User: A tryptophan on one strand of the transcriptional regulator CynR lies among the phenylalanines of a 77-residue minibinder.

The target sequence is: MELKHMIYFIEIVKTGSMTKASEKLYISQPTISKLLRDLEAELGMELFDRHKRQMVLTDAGKAFLQQAKEIVRLYENLPTEMNNLLGMKQGHIKIGLPPIMNVRLFIHTLGEFHESYPDISFELLESGSKRIEESIINDEVDVGITVLPTDTDTFHQFFLLEEQLKLLVPRSHKFADREKVSLIELKDDDFILFSEDFILNDRITEACKTAGFIPKVIAESSQWYFIEQMITASLGVSILPASIIDTLKEDVVSIEIADPSILWQLAIIWKKNSYTTFVTKEWLKFMQEQLMFKDGKK

The starting binder is: SRERAFLAKVIRDFAEFRAFFGDPDRPLLFAFVNPRDDGATVRMDPDGVRIVYRLEGEPEREIRLTRDEFDEIARRL

Predicted complex (target, then binder):
């Protein structure tokens, strides 16, 4: 079994077609088909279901895919990791993050790190916060930013911040002049929430249920900018992190939620018991130093 | 007890976190929150290991350990 068998298998799965995979890999379809058959023969197992016209994985195929992705990732990283032993300090970091954090501070920190490591590139992949753990497991990103708690048996976690959620209303709203409200006071309001792909949605829904009501959700979005616009148009109210509210530019009013307040915590997470590249480890070290410096100033 | 189980998990997770960074002299700051909203912060520096924690519905508590005391406890877990 050779590395090329794994690469070809992964591409067949990604495209769902031997023909499309062969085109991407610049080889003939008979060649990729033979290599797949040779792989299955060596394993003594079928990786695709032979009773299907479509390329459908067996349980063995799913297990092999997971292992093959990791082996290929490690192989592809080798030249860069060897060059870092020579002091080149180069590489690429893929970071998954939800669009619901204050990116300005985070981006500034990336800029500072890049000054020390000018040959590093970054890829920021935005997704719903519920998908971050899966994205790390599937090697779509190297590290992720998500809401605590996480699966601490699978992931290292590195606390970033805690913040309060606040109510956001149009200026015409009956509570627009209030300094604070309790959550039960909102039972008859129409809610605009982040989509159900986000832990924020669950956090708000659970808090409302604890307060004694189920929120009437009239709209959802994955982007806080759209939520702001819908509130400005008087479609309803929302609950957002304080840090996002501080960046809003429209004529909307933020109000403290108390009794109880709604809190949440963000963390950086990455896989336990997996190889972490030089630059990813250096970035994590840098982030740890930034938090220790900030904590020491308090 | 719930307190003992929580602290055991925090100590195991921090020990793994520390091992990931690999430098025994590196000061570290670690935080942990579980689904019940029990929380802990662990700070390690040359002076030792400080664990500040709060179980949901209870007052905040603090444990101070030497590095050797922490290492022995973590090794037993």
């Amino acid at each position: 079994m050779e590395l090329k068998h794994m690469i070809y298998f992964i591409e067949i799965v990604k495209t769902g077609s031997m023909t499309k995979a062969s085109e991407k890999l610049y080889i003939s379809q008979p060649t990729i088909s033979k290599l797949l058959r040779d792989l299955e023969a060596e394993l003594g197992m079928e990786l695709f279901d032979r009773h299907k016209r479509q390329m459908v994985l067996t349980d063995a195929g799913k297990a092999f895919l997971q292992q093959a992705k990791e082996i290929v990732r490690l192989y592809e990283n080798l030249p860069t990791e060897m060059n870092n032993l020579l002091g080149m300090k180069q590489g690429h970091i893929k970071i998954g993050l939800p669009p619901i954090m204050n990116v300005r501070l985070f981006i500034h920190t990336l800029g500072e790190f890049h000054e020390s490591y000018p040959d590093i590139s970054f890829e920021l992949l935005e997704s719903g916060s519920k998908r971050i753990e899966e994205s790390i497991i599937n090697d779509e990103v190297d590290v992720g930013i998500t809401v605590l708690p996480t699966d601490t048996d699978t992931f290292h976690q590195f606390f970033l911040l805690e913040e309060q959620l606040k109510l956001l209303v149009p200026r015409s709203h009956k509570f627009a002049d209030r300094e604070k409200v309790s959550l039960i006071e909102l039972k008859d309001d129409d809610f605009i929430l982040f989509s159900e792909d986000f832990i924020l949605n669950d956090r708000i829904t659970e808090a409302c249920k604890t307060a004694g009501f189920i929120p009437k959700v009239i709209a959802e979005s994955s982007q806080w900018y759209f939520i702001e616009q819908m509130i400005t148009a008087s479609l309803g109210v929302s609950i957002l992190p304080a840090s996002i509210i501080d960046t809003l530019k429209e004529d909307v009013v933020s109000i403290e939620i108390a009794d109880p307040s709604i809190l949440w915590q963000l963390a950086i997470i990455w896989k336990k018991n997996s190889y972490t590249t030089f630059v990813t480890k250096e970035w994590l070290k840098f982030m740890q130093e930034q938090l220790m410096f900030k904590d020491g100033k308090k | 007890s719930r307190e003992r189980a929580f602290l055991a998990k925090v100590i195991r997770d921090f020990a793994e976190f520390r091992a990931f960074f690999g430098d025994p002299d590196r000061p570290l700051l670690f935080a942990f929150v579980n689904p019940r909203d029990d929380g802990a912060t662990v700070r390690m520096d040359p002076d030792g290991v400080r664990i500040v924690y709060r179980l949901e519905g209870e007052p905040e508590r603090e444990i101070r350990l030497t590095r050797d005391e922490f290492d022995e406890i973590a090794r037993r877990l």

How do they meet?

Reply: Binder Phe17, Phe20 and Phe21, on helix 1, gather around target Trp270, while binder strand 1 makes backbone hydrogen bonds to target Gln157 and Gln288. Residues numbered above 77 are always the target's, and the others named here are the binder's. All structures and outcomes are model predictions, untested by experiment. Each step changes the incumbent, the best design so far.

User: Phe20 contacts His156, Trp270, Thr276, Lys281 and Leu284. Leu29, on strand 1, hydrogen-bonds to Gln288 and touches Met292 and Asp295. Is the p.Phe20Glu, p.Leu29Tyr variant worse at binding than the start?

Reply: Yes, it is predicted to be far worse, so the start stays. No reliable pose emerges. Burying a carboxylate in a largely hydrophobic pocket is a likely cause, though the tyrosine may contribute.

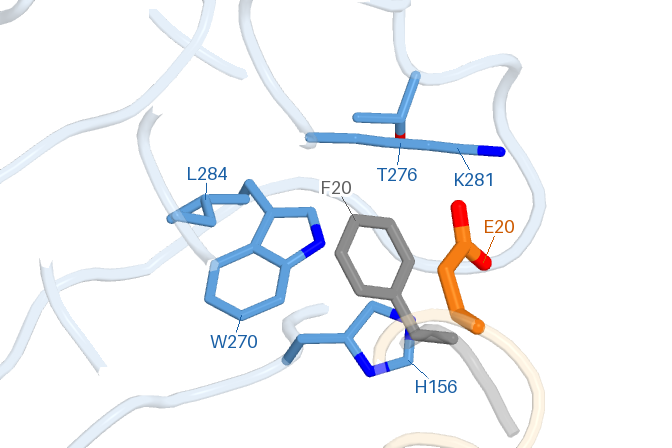
The p.Phe20Glu change, old side chain gray and new orange, with target His156, Trp270, Thr276, Lys281 and Leu284 in blue. The close-ups each come from a single predicted structure, whose polar contacts are dashed; the text follows the consensus of the predictions, so the two can differ.

User: Ala31, on strand 1, touches Phe159 and bonds through its backbone to Gln157; loop residue Asp47 has no lasting contact. Should I prioritize p.Ala31Gly with p.Asp47Ser?

Reply: Yes, predicted binding rises, and both carry forward. Gly31 keeps the hydrogen bond but leaves Phe159, Ser47 stays free, and Val33 gains Gln265. Removing the methyl may let the strand settle, although neither change is isolated.

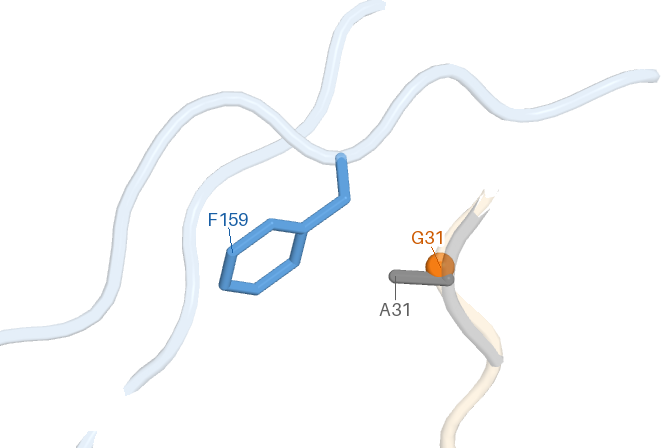
The p.Ala31Gly change beside target Phe159.

User: On helix 1, Asp13 pairs with Lys272, and Phe17 contacts Phe158, Trp270 and Gln288. Arg43, on strand 2, touches Met292 and pairs with Asp295. Rate p.Asp13Pro, p.Phe17Leu and p.Arg43Thr together as positive, negative or null for affinity.

Reply: Negative, most likely, in the model; the incumbent stays. Pro13 touches Thr152, Leu17 keeps only Trp270, and Thr43 loses contact. Both salt bridges go, as does Lys9's with Asp153. Proline may distort the helix, and leucine probably underfills the aromatic site.

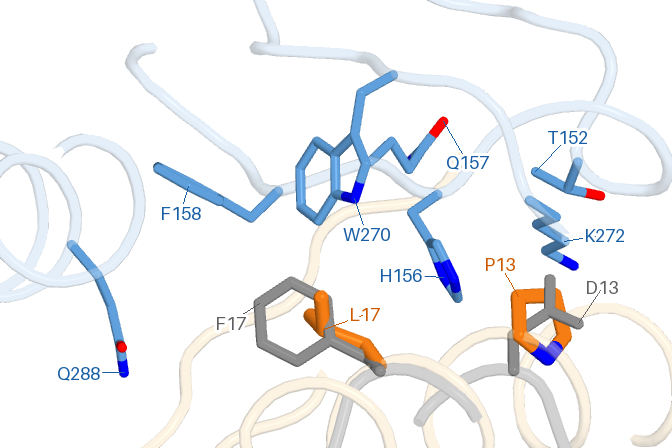
The p.Phe17Leu and p.Asp13Pro changes with target Thr152, Phe158, Trp270, Lys272 and Gln288.

User: Glu16, on helix 1, pairs with Lys272, and Leu28, on strand 1, rests against Gln288. Predict the direction in which p.Glu16Gly with p.Leu28Phe shifts affinity.

Reply: Downward; computed affinity drops sharply, and neither is kept. There is no dependable pose to inspect. Glycine removes a charge and may loosen the helix, while the ring may crowd Gln288.

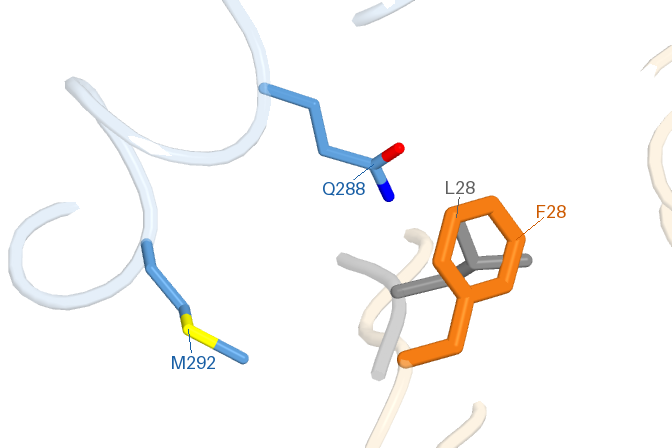
The p.Leu28Phe change near target Gln288 and Met292.

User: Phe30, on strand 1, grazes Gln157, and Gly39, on strand 2, has no stable contact. Can you tell me whether p.Phe30Tyr with p.Gly39Met improves or worsens binding?

Reply: It improves predicted binding, and both join the incumbent. Tyr30 lies more fully against Gln157, and Met39 just reaches Glu162 and Gln265. Either could help by widening the contact surface.

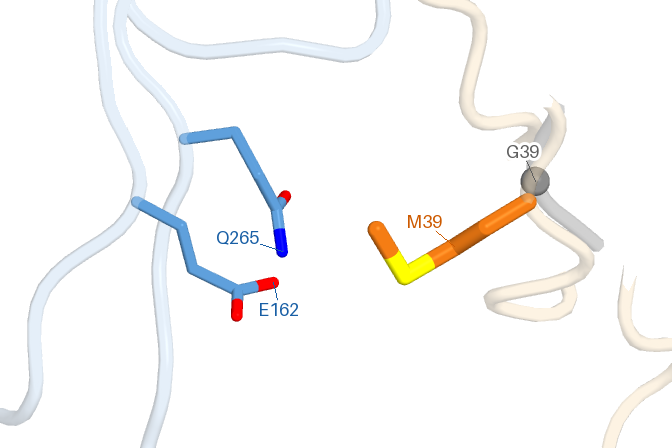
The p.Gly39Met change with target Glu162 and Gln265.

User: Asp13 bonds to Thr152 and Lys272, while Phe32, on strand 1, leans on Thr152. Is the p.Asp13Asn, p.Phe32Asn variant worse at binding than the incumbent?

Reply: Yes, far worse by prediction, so it is dropped. The binder adopts a different pose, with Asn13 at Phe158 and Phe159, and Asn32 bonded to the Leu291 backbone. Losing the charge facing Lys272 may unmoor the helix.

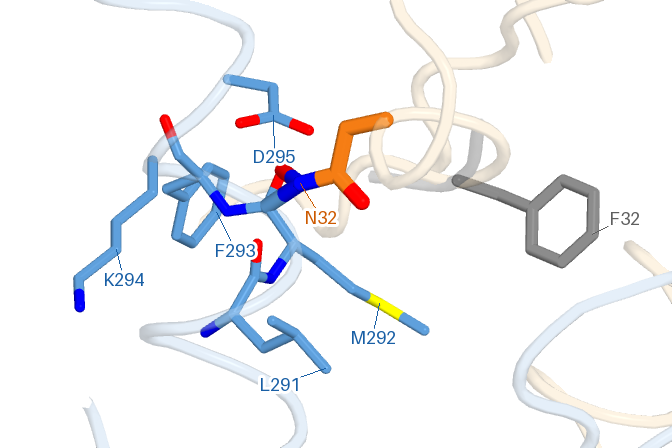
The p.Phe32Asn change near target Leu291, Met292 and Asp295, with the old binder overlaid on the new pose.

User: Glu16 pairs with Lys272, loop residue Arg26 touches Lys285 and pairs with Glu289, and Met39 brushes Glu162 and Gln265. Should I prioritize p.Glu16Arg, p.Arg26His and p.Met39Tyr together?

Reply: No, deprioritize them; modelled binding falls steeply. Arg16 puts a positive charge beside Lys272, His26 touches Gln288 and Glu289 without a salt bridge, and Tyr39 finds no steady partner. Trading two ion pairs for a repulsion plausibly explains it.

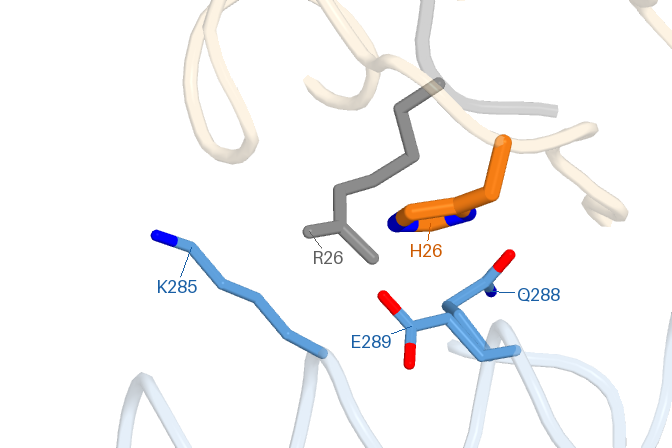
The p.Arg26His change with target Lys285, Gln288 and Glu289, the old binder overlaid on the new pose.

User: Loop residue Pro27 grazes Met292, and Leu29's side chain sits against Leu291, Met292 and Asp295. How would you rate p.Pro27Val with p.Leu29Phe for affinity?

Reply: Negative, the predictions suggest, so the incumbent holds. Val27 meets Met292, while Phe29 keeps its backbone bond but exchanges Leu291 and Asp295 for Phe159. Arg26 loses its hold on Lys285 and Glu289, perhaps because the loop shifts.

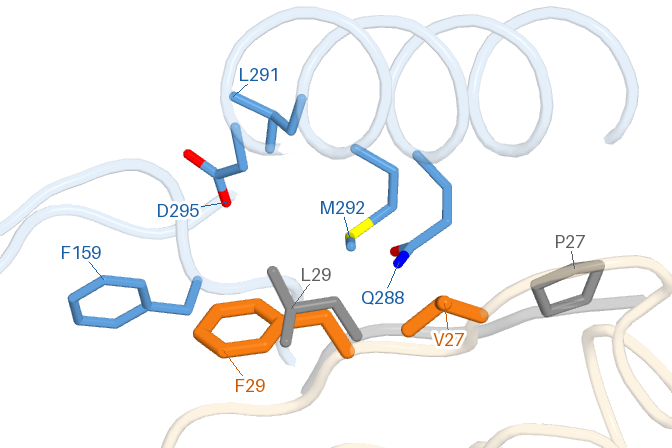
The p.Leu29Phe and p.Pro27Val changes with target Phe159, Gln288, Leu291, Met292 and Asp295.

User: Asp13 bonds to Thr152 and Lys272, and Leu28 contacts Gln288. Which way does p.Asp13Gln with p.Leu28Ile shift affinity?

Reply: Downward; expected affinity drops greatly, and both are discarded. Gln13 touches Thr152 and offers Lys272 only a neutral hydrogen bond, while Ile28 merely skims Gln288 and Met292. The lost charge may again matter, as may isoleucine's branching near the backbone.

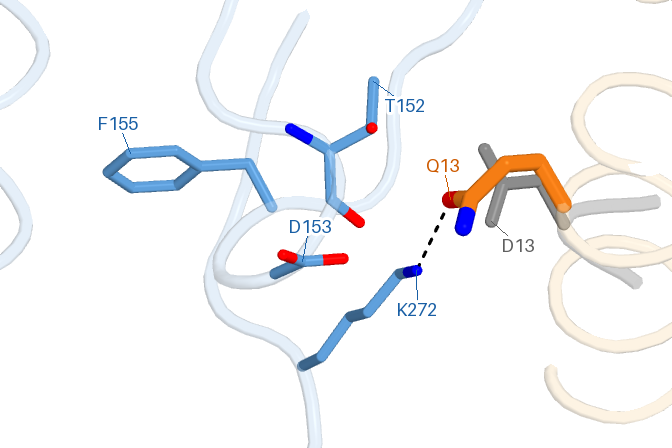
The p.Asp13Gln change with target Thr152, Asp153, Phe155 and Lys272.

User: Loop residue Pro35 lies against Pro149, and Arg43 engages Met292 and Asp295. Does p.Pro35Tyr with p.Arg43Met improve or worsen binding?

Reply: Neither; the prediction looks neutral, and the incumbent remains. Tyr35 still meets Pro149, while Met43 has no lasting contact. The Asp295 salt bridge seems dispensable, unless the tyrosine compensates for it.

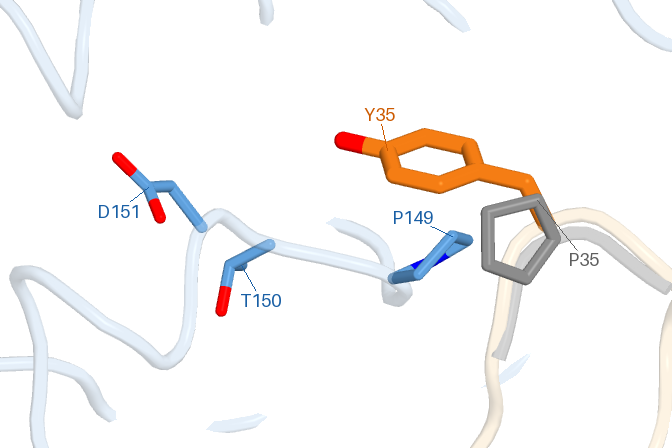
The p.Pro35Tyr change beside target Pro149, Thr150 and Asp151.

User: Arg4, on helix 1, has no stable contact, Phe32 touches Thr152, and Pro35 touches Pro149. Is the p.Arg4Leu, p.Phe32Asn, p.Pro35Asp variant worse at binding than the incumbent?

Reply: No, it is predicted to be better, and all three carry forward. Asn32 hydrogen-bonds to Gln157, Asp35 grazes Pro149, and Leu4 stays free. Pro27 settles against Met292, and Thr41 against Phe159. Pairing two amides may help, though credit cannot be separated. The earlier loss involving Asn32 therefore probably owes more to Asn13.

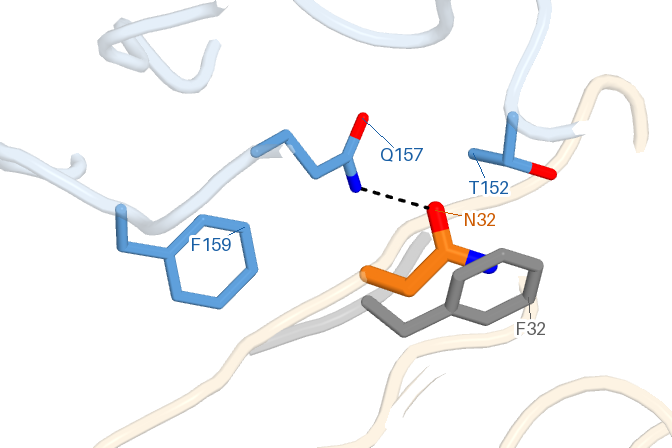
The p.Phe32Asn change with target Thr152, Gln157 and Phe159.

User: Glu16, Arg26 and Arg43 form salt bridges with Lys272, Glu289 and Asp295, respectively. Should I prioritize p.Glu16Asp, p.Arg26Met and p.Arg43Thr together?

Reply: No, set them aside; predicted binding falls a long way. Asp16 keeps its bridge, Met26 touches Lys285 and Gln288 but loses Glu289, and Thr43 only brushes Met292. Since losing Arg43 is tolerated in an earlier step, position 26 is a reasonable suspect, though threonine or the shorter acid could also hurt.

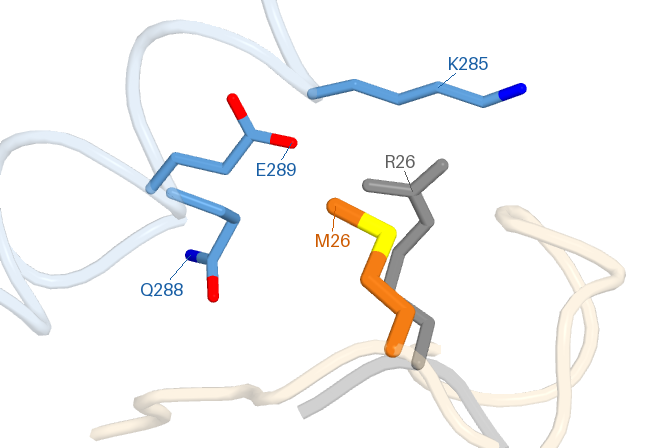
The p.Arg26Met change with target Lys285, Gln288 and Glu289.

User: Arg26 pairs with Glu289, Leu28 touches Gln288, and Val33, on strand 1, contacts Leu148 and Gln265. Predict how p.Arg26Gln, p.Leu28Met and p.Val33Ile together shift affinity.

Reply: Downward, by a large computed margin, so none is kept. Gln26 hardly reaches Glu289, Met28 moves to Met292, and Ile33 leaves its partners to skim Gln157. Asp13 also loses its Thr152 bond. A missing salt bridge and a poorer strand fit may both contribute.

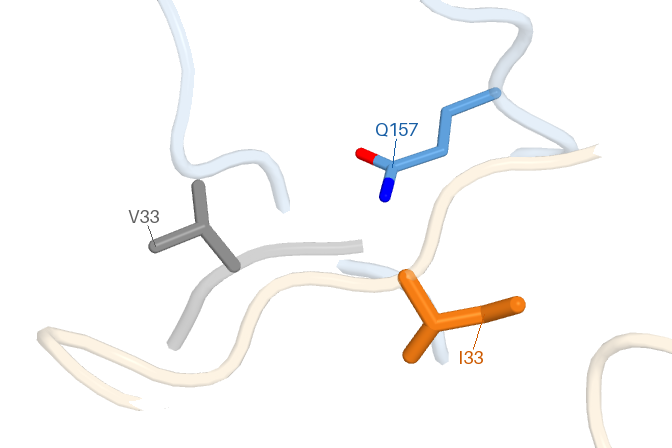
The p.Val33Ile change near target Gln157, with the old binder overlaid on the new pose.

User: Asn32 hydrogen-bonds to Gln157, and Arg43 engages Met292 and Asp295. Can you tell me whether p.Asn32Asp with p.Arg43Lys improves or worsens binding?

Reply: It greatly worsens predicted binding, and the incumbent stands. Both new residues keep the old contacts, although Pro27 loses Met292 and Thr41 loses Phe159. The contacts do not readily explain so large a drop.

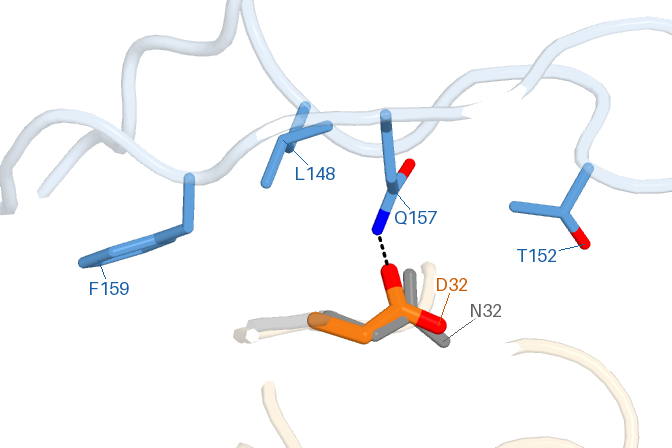
The p.Asn32Asp change with target Leu148, Thr152, Gln157 and Phe159.

User: Which design comes out best overall?

Reply: The incumbent, carrying p.Arg4Leu, p.Phe30Tyr, p.Ala31Gly, p.Phe32Asn, p.Pro35Asp, p.Gly39Met and p.Asp47Ser. It is predicted to bind far better than the start, with a confidently modelled interface.

Its sequence is: SRELAFLAKVIRDFAEFRAFFGDPDRPLLYGNVNDRDDMATVRMDPSGVRIVYRLEGEPEREIRLTRDEFDEIARRL

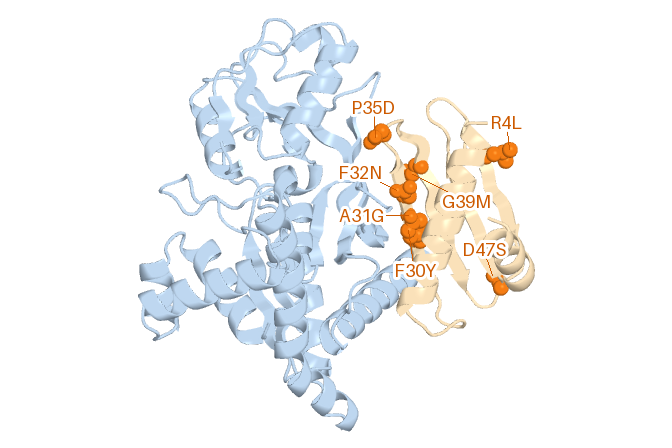
The final complex, target pale blue and binder pale orange, with side chains that differ from the start as orange spheres.

User: What does this target want from a binder?

Reply: The predictions favor phenylalanines at binder positions 17, 20 and 21 around Trp270, acids at 13 and 16 facing Lys272, and arginine at 26 for Glu289. Along strand 1, they favor leucines at 28 and 29 by Gln288, then Tyr30, Gly31 and neutral Asn32 against Gln157, and compact Val33 by Leu148. Met39 extends the surface to Phe159 and Glu162, while position 35 appears tolerant.

They disfavor charge in the aromatic pocket, proline or glycine on the helix's contact face, neutralizing or reversing the charges at 13, 16 and 26, and reshaping Leu28. Because every step combines changes, each single-position preference remains an inference.